# Changing a nanobody against a RelE/StbE toxin

The target was the RelE/StbE replicon stabilization toxin from Euryarchaeota.

Target sequence: MNEVERKRCVDSLKKLGEDPFTPRSGVSIKKLKGEKRTMYRLRVGDIRFEYFVDGKTVYVVEAFRRGRGYR

Starting nanobody, numbered sequentially rather than by an antibody scheme: QVQLQESGGGLVQAGGSLRLSCAASGNIDNFLLMGWYRQAPGKEREFVAGIESGGSTDYADSVKGRFTISRDNAKNTVYLQMNSLKPEDTAVYYCAVLTLSSDSDVPFVFYWGQGTQVTVSS

Predicted starting complex, target first:
């Protein structure tokens, strides 16, 4: 990951920390169709973060680039 | 596998000071950001201050000039020095750490503490 990508991810994850549920300008959140636990996805350019929220804490369970075979 | 414990909260009069501490257990050698969020009753959680692994700091506009974030590299501890406190600063303060995971092409993990109450009386 290059420096520009890292900075973009850090900035988006800071915003996610304020409200991990609500899609909004600059924070591309999608609620995933999970059956066992509500999951969300944050998009930052080419990069995807899949996460869940338990109480006050956001748990990022997977991070990947689009088209890398991670599904 | 990283756990965060905040301390240093309490009751203080307006104009006073507090110093919050956040001790991280586990491996944070690859951290990207350590910082603080806060949430007052009936309000959304907001970013307060953060320090990046390279030493760069960032602050919410509402606390600039009054709060200072710092880190003790030897103890895996981040501090928030809060000066000139106002009743509006009353909130539960949460430590957060963003770190790299060793096993992913895009290896971010975001850890959170349990929170410490700060109450500023007028």
């Amino acid at each position: 990951m290059n420096e520009v990508e890292r900075k973009r991810c850090v900035d988006s994850l800071k915003k996610l920390g304020e409200d991990p549920f609500t899609p909004r300008s600059g924070v591309s959140i999608k609620k995933l169709k999970g059956e066992k636990r509500t999951m969300y996805r944050l998009r930052v350019g080419d990069i995807r973060f899949e996460y869940f929220v338990d109480g006050k804490t956001v748990y990022v369970v997977e991070a990947f680039r689009r088209g890398r075979g991670y599904r | 596998q990283v756990q965060l414990q905040e301390s240093g909260g309490g009751l203080v009069q307006a104009g006073g000071s507090l110093r919050l501490s956040c001790a991280a257990s586990g491996n944070i050698d690859n951290f990207l950001l350590m910082g603080w969020y806060r949430q007052a009753p009936g309000k959304e959680r907001e970013f307060v201050a953060g320090i990046e692994s390279g030493g760069s700091t960032d602050y919410a506009d509402s606390v600039k000039g009054r709060f200072t974030i710092s880190r003790d590299n030897a103890k895996n501890t981040v501090y928030l020095q809060m000066n000139s406190l106002k009743p509006e600063d009353t909130a539960v303060y949460y430590c957060a750490v963003l770190t790299l995971s060793s096993d992913s092409d895009v290896p971010f993990v975001f850890y959170w503490g349990q929170g410490t109450q700060v109450t500023v009386s007028s």

Every structure here was modelled, and every binding outcome was predicted from those models rather than measured.

## Gln52, Ile106 and Tyr108

The first nanobody mutant had glutamine in place of Glu52 in the CDR2 loop and, in CDR3, isoleucine in place of Val106 and tyrosine in place of Phe108. Glu52 had formed a salt bridge with target Lys7, Val106 had touched target Ala63, and Phe108 had nestled among target Met1, Cys9, Leu13 and Phe49.

Predicted binding paralleled that of the starting design, which remained the baseline. The mutant's position on the target was too uncertain to explain why.

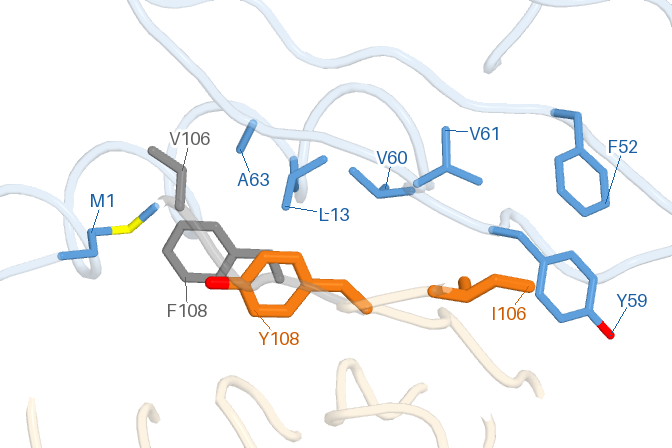
Tyr108 and Ile106 near target Met1, Leu13 and Ala63, with old side chains gray, new ones orange and target residues blue. Here and below, any dashes link polar atoms that lie close in one sampled model; the text counts only contacts that most of the models share.

## Ser105, Asn106 and Arg107

CDR3 received serine in place of Asp105, asparagine in place of Val106 and arginine in place of Pro107. Only Val106 had made steady contact, with target Ala63.

What followed was no net effect on predicted binding, and the baseline stayed. Asn106 lost that contact while Arg107 met target Val61, so loss and gain may have cancelled.

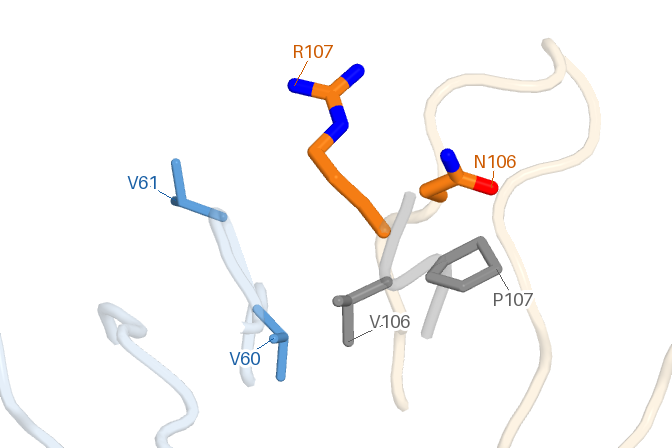
Asn106 and Arg107 by target Val60 and Val61, with the old binder overlaid.

## Leu52, Ser58 and Tyr105

This mutant carried leucine in place of Glu52, serine in place of Asp58 and tyrosine in place of Asp105. The CDR2 acids at 52 and 58 had paired with target Lys7 and Lys14, while Asp105 had no steady partner.

The modelled hold was looser. No reliable pose emerged, but removing the lysines' charge partners was a plausible cause.

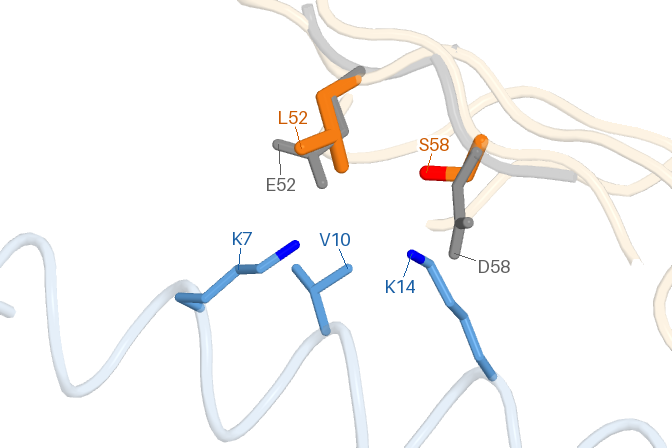
Ser58 and Leu52 overlaid on the baseline pose, near target Lys7 and Lys14.

## Asp52, Met98 and Leu110

Next came aspartate in place of Glu52 and, in CDR3, methionine in place of Leu98 and leucine in place of Phe110. Glu52 had paired with target Lys7, Leu98 had touched target Val10 and Leu13, and Phe110 had shared Leu13.

Binding was expected to be weaker than the baseline's. The new contacts were unresolved, though these changes may have disturbed the fit despite preserving charge and hydrophobicity.

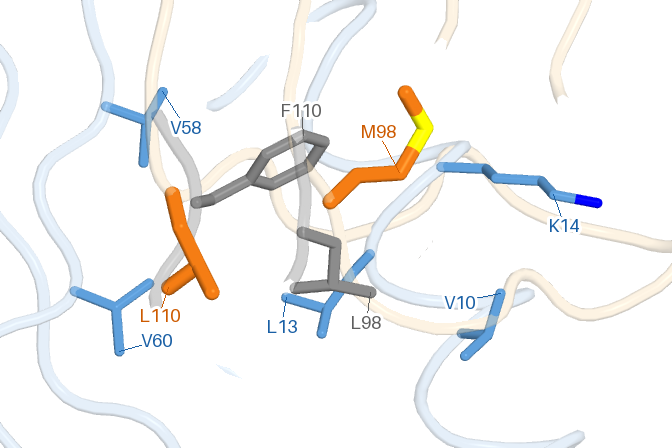
Leu110 and Met98 overlaid near target Val10, Leu13 and Val58.

## Phe98, Ser106 and Pro110

The binder took phenylalanine in place of Leu98, serine in place of Val106 and proline in place of Phe110. Between them, the old residues had covered target Val10, Leu13 and Ala63.

As modelled, this was seemingly a weaker binder. Its placement was uncertain, but altered packing or proline's constrained backbone could have been responsible.

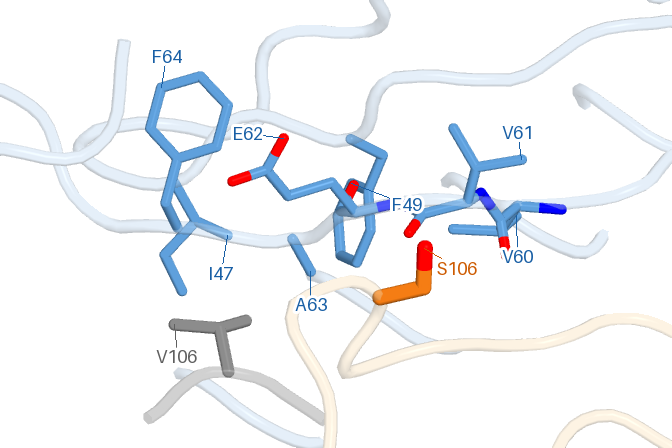
Ser106 overlaid near target Phe49 and Ala63.

## Arg98

The sole change was arginine in place of Leu98, which had rested against Val10 and Leu13 on a target helix.

This was predicted to leave the nanobody less able to bind. There was no dependable pose, but a long, charged side chain probably suited that hydrophobic patch poorly.

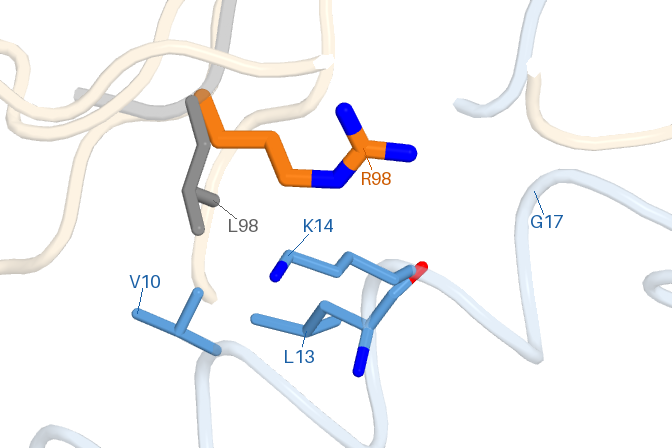
Arg98 overlaid near target Val10, Leu13 and Lys14.

## His33, Asp108 and Val110

This mutant combined histidine in place of Leu33 in CDR1, aspartate in place of Phe108 and valine in place of Phe110. Leu33 had touched target Lys14, and both rings had met the patch around target Leu13.

Its predicted binding underperformed the baseline's. Contacts could not be assigned, though trading aromatic bulk for a charge and a smaller side chain may have cost hydrophobic packing.

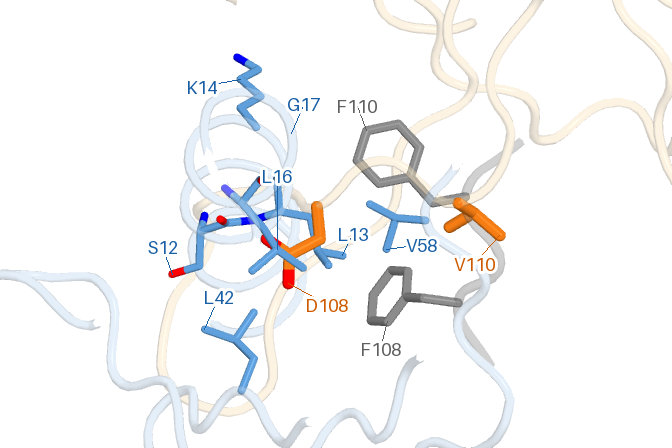
Asp108 and Val110 overlaid near target Leu13, Gly17 and Val58.

## Ala32, Asn58 and Ser106

The binder received alanine in place of Leu32 in CDR1, asparagine in place of Asp58 and serine in place of Val106. Leu32 had leaned on target Arg6 and Val10, Asp58 had paired with target Lys14, and Val106 had touched target Ala63.

The computed result was impaired binding. With no trustworthy pose, lost packing and a lost charge pair were only likely explanations.

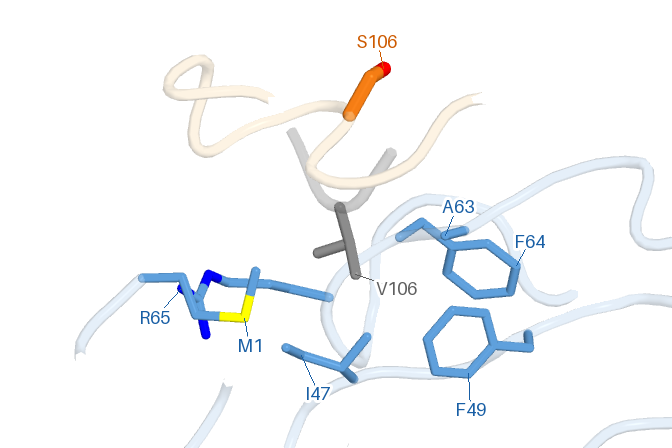
Ser106 with target Phe49, Ala63 and Phe64.

## Asp33, Val98 and Arg107

The changes were aspartate in place of Leu33, valine in place of Leu98 and arginine in place of Pro107. Leu33 had touched target Lys14, Leu98 had met target Val10 and Leu13, and Pro107 had lacked a steady partner.

The predicted hold was tighter, and this mutant became the baseline. Asp33 touched target Val10, Val98 only grazed the leucine's partners, and Arg107 formed a backbone hydrogen bond with Val60 on a target strand. Binder Phe110 moved from target Leu13 to Gly17, binder Tyr111 and Trp112 gained target Thr57 and Pro20 respectively, and binder Phe47 lost its packing against target Glu18.

Removing proline may have helped CDR3 lie along the strand. However, Arg107 had brought no net gain in different company, so no single change earned the credit.

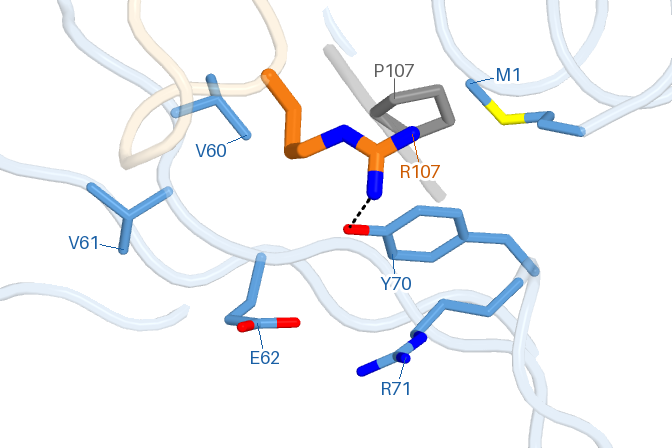
Arg107 with target Val60, Val61 and Glu62.

## Phe106

This mutant had phenylalanine in place of Val106, which in the new baseline lay against target Tyr59.

Binding was expected to be far weaker. The complex was unresolved, but the ring may have been too bulky for this CDR3 arrangement.

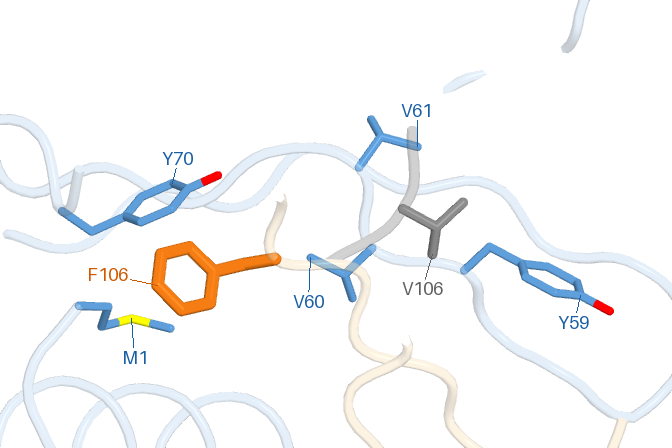
Phe106 overlaid near target Tyr59 and Val61.

## Leu52, Ile110 and Lys111

Next came leucine in place of Glu52, isoleucine in place of Phe110 and lysine in place of Tyr111. Glu52 had paired with target Lys7, close to the like-charged Asp11. Phe110 had touched target Gly17 and bonded backbone to backbone with target Val58, while Tyr111 had met target Thr57.

Modelling suggested a far weaker binder, without settling its position. Losing the salt bridge and the aromatic packing could each have contributed.

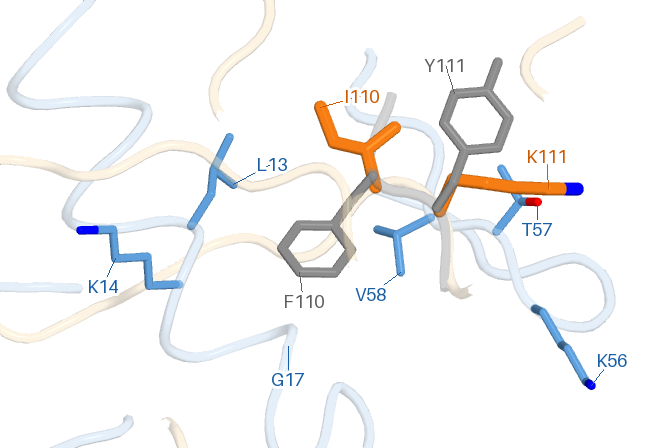
Ile110 and Lys111 overlaid near target Gly17, Thr57 and Val58.

## Asp100, Pro109 and Asp111

CDR3 took aspartate in place of Leu100, proline in place of Val109 and aspartate in place of Tyr111. The old residues had touched target Arg6, Tyr59 and Thr57, respectively.

The nanobody was predicted to be much less able to bind. No clear pose emerged, but the acids may have sacrificed packing, and proline may have distorted the stretch running along the target strand.

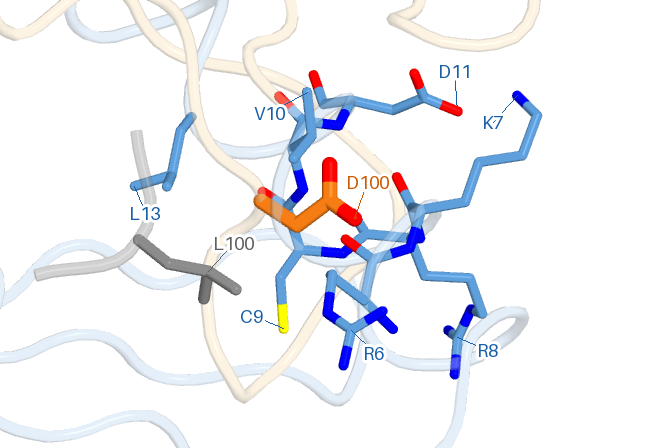
Asp100 overlaid near target Arg6 and Val10.

## Ser33, Phe58 and Tyr110

This mutant had serine in place of Asp33, phenylalanine in place of Asp58 and tyrosine in place of Phe110. Asp33 had touched target Val10, Asp58 had paired with target Lys14, and Phe110 had engaged target Gly17 and Val58.

Predicted binding fell far short of the baseline's. The contacts were uncertain, though the lost salt bridge was again a suspect.

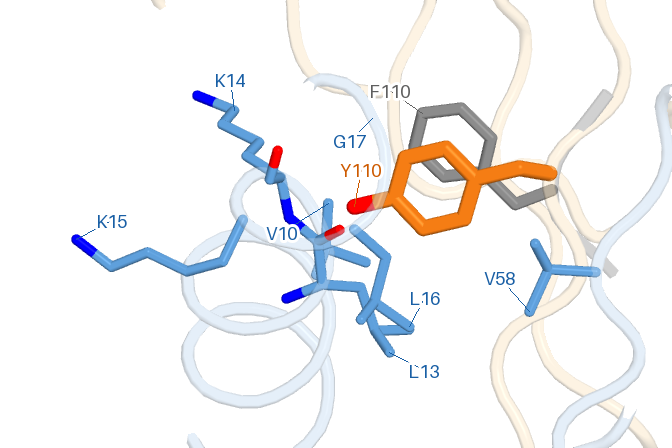
Tyr110 overlaid near target Leu13, Gly17 and Val58.

## Phe100, Ser107 and Lys108

The binder received phenylalanine in place of Leu100, serine in place of Arg107 and lysine in place of Phe108. Leu100 had touched target Arg6. The other two had made backbone hydrogen bonds with target Val60, and Phe108 had also packed against target Met1, Cys9, Leu13 and Val60.

What followed was a predicted impairment of binding. No reliable structure showed why, but lysine probably matched the ring's hydrophobic site poorly.

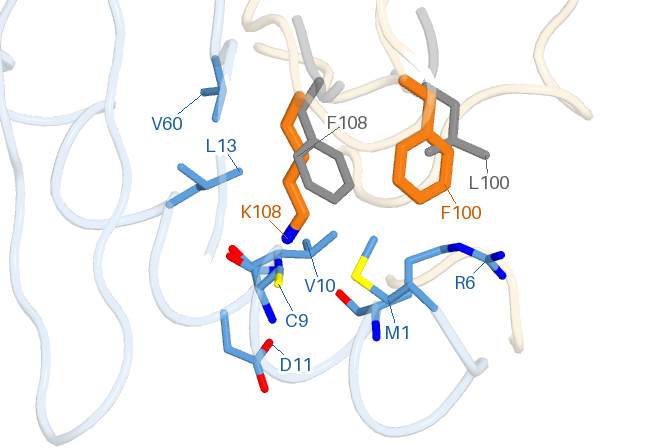
Lys108 and Phe100 overlaid near target Arg6, Cys9, Leu13 and Val60.

## Ser32, Leu107 and Ile109

The changes were serine in place of Leu32, leucine in place of Arg107 and isoleucine in place of Val109. Leu32 had covered target Arg6 and Val10, Arg107 had bonded to target Val60, and Val109 had touched target Tyr59.

The computed hold was looser. Leu107 kept the backbone bond and added packing against target Val61, Glu62 and Ala63. Ile109 retained its partner, and binder Trp112 gained target Thr57. Ser32, however, made no steady contact, suggesting that the loss on the helix outweighed the gains on the strand.

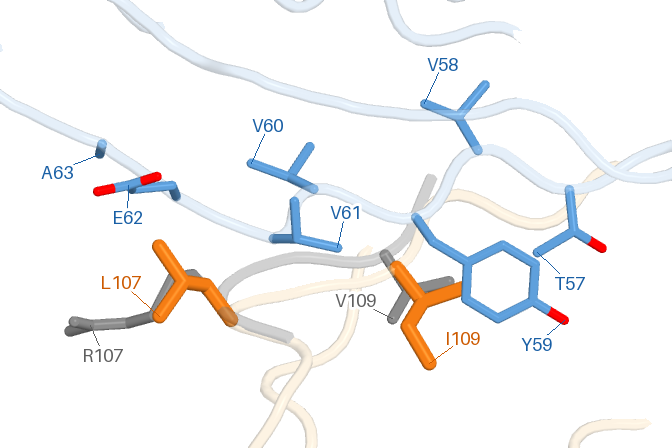
Leu107 and Ile109 with target Tyr59 through Ala63.

## Glu33, Ala98 and Trp110

This mutant carried glutamate in place of Asp33, alanine in place of Val98 and tryptophan in place of Phe110. Asp33 had touched target Val10, Val98 had brushed target Val10 and Leu13, and Phe110 had engaged target Gly17 and Val58.

Far weaker binding than the baseline's was expected. Crowding by the larger ring was one possibility, but the pose was too doubtful to tell.

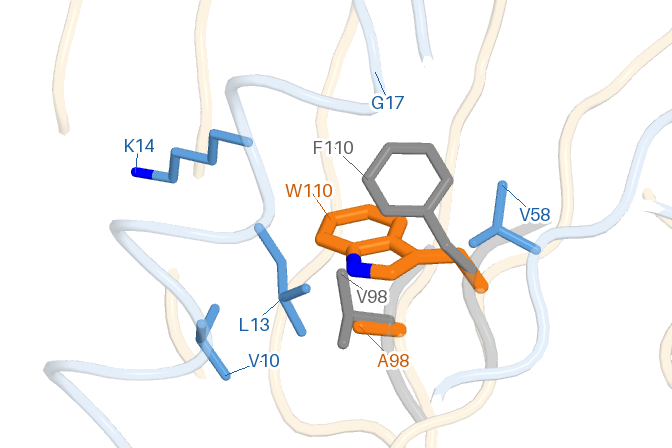
Trp110 and Ala98 overlaid near target Val10, Leu13 and Gly17.

## Ser32, Ser58 and Thr108

Here the binder had serine in place of both Leu32 and Asp58, and threonine in place of Phe108. Leu32 had met target Arg6 and Val10, Asp58 had paired with target Lys14, and Phe108 had occupied the patch around target Leu13 and Val60.

In the model it seemed a far weaker binder, with no settled placement. Small polar side chains probably could not replace the packing and the salt bridge.

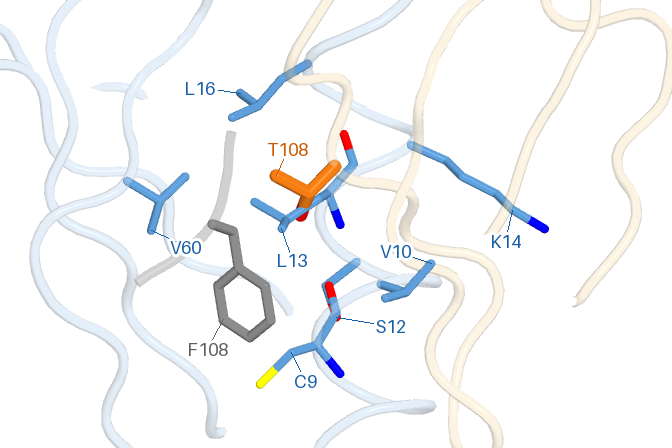
Thr108 overlaid near target Cys9, Leu13 and Val60.

## Trp33

The only change was tryptophan in place of Asp33, the CDR1 residue that had touched target Val10.

This was predicted to leave the nanobody far better able to bind, and it became the baseline. Trp33 packed against both target Val10 and Lys14, and binder Phe110 regained target Leu13. The broad ring likely covered the valine and the lysine's hydrocarbon stem better than a short acid could.

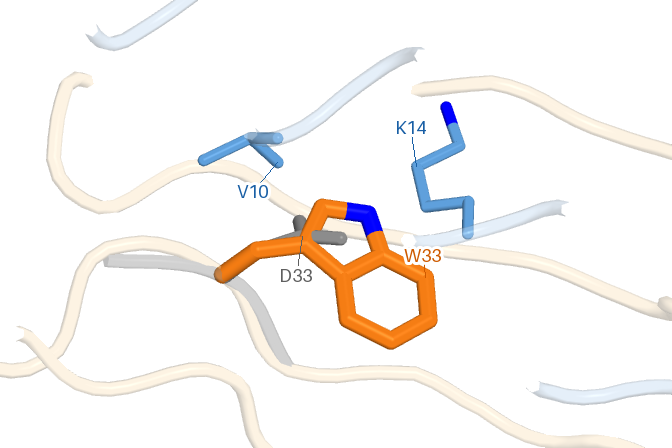
Trp33 with target Val10 and Lys14.

## Ile31, Gly101 and Ser105

This mutant had isoleucine in place of Phe31 in CDR1, with glycine in place of Ser101 and serine in place of Asp105 in CDR3. Asp105 had grazed target Val61, and the others had made no steady contact.

Its predicted binding outperformed the baseline's, and the changes were kept. Contacts at these positions stayed the same and did not explain the gain.

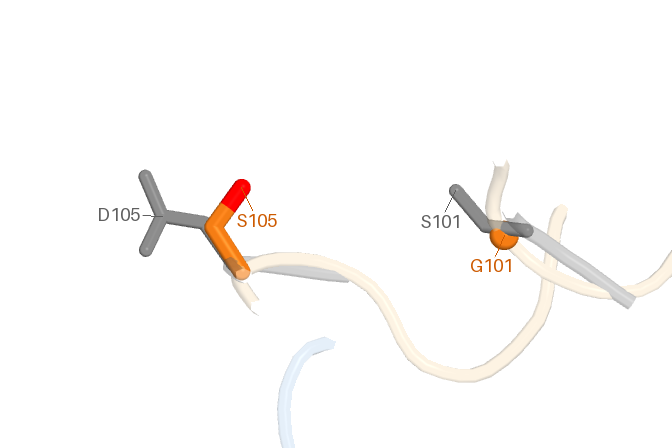
Ser105 and Gly101, with no target residue close enough to draw.

## The resulting design

The best design carried Ile31, Trp33, Val98, Gly101, Ser105 and Arg107, and was predicted to bind far better than the starting nanobody.

Final sequence: QVQLQESGGGLVQAGGSLRLSCAASGNIDNILWMGWYRQAPGKEREFVAGIESGGSTDYADSVKGRFTISRDNAKNTVYLQMNSLKPEDTAVYYCAVVTLGSDSSVRFVFYWGQGTQVTVSS

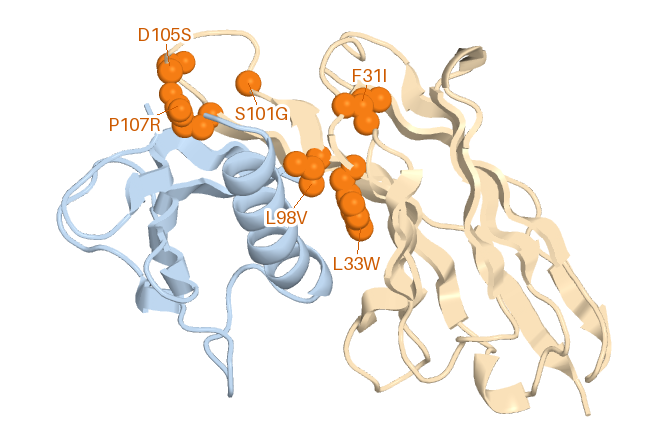
The whole final complex, with the target pale blue, the binder pale orange and side chains that differ from the start as orange spheres.

## What this target wants from a binder

Against the target helix, the predictions favored hydrophobic bulk in CDR1: leucine at 32 over target Arg6 and Val10, and especially tryptophan at 33 over target Val10 and Lys14. They also favored keeping binder Glu52 and Asp58 opposite target Lys7 and Lys14, although neither was changed alone and a mutant containing Gln52 held level.

Along the target strand, they favored backbone hydrogen bonds from binder Arg107, Phe108, Phe110 and Trp112 to target Val60, Val58 and Lys56. That stretch carried aromatic side chains at 108 and 110 to 112, with compact valines at 106 and 109. The binder's framework residues Tyr37, Arg45 and Phe47 met target Glu18 but were never varied.

The clearest things to avoid, each predicted to weaken binding on its own, were arginine at binder position 98 and phenylalanine at 106. Combined changes also argued, less directly, against a charge at 108, proline at 109 or 110, and a small side chain at 32.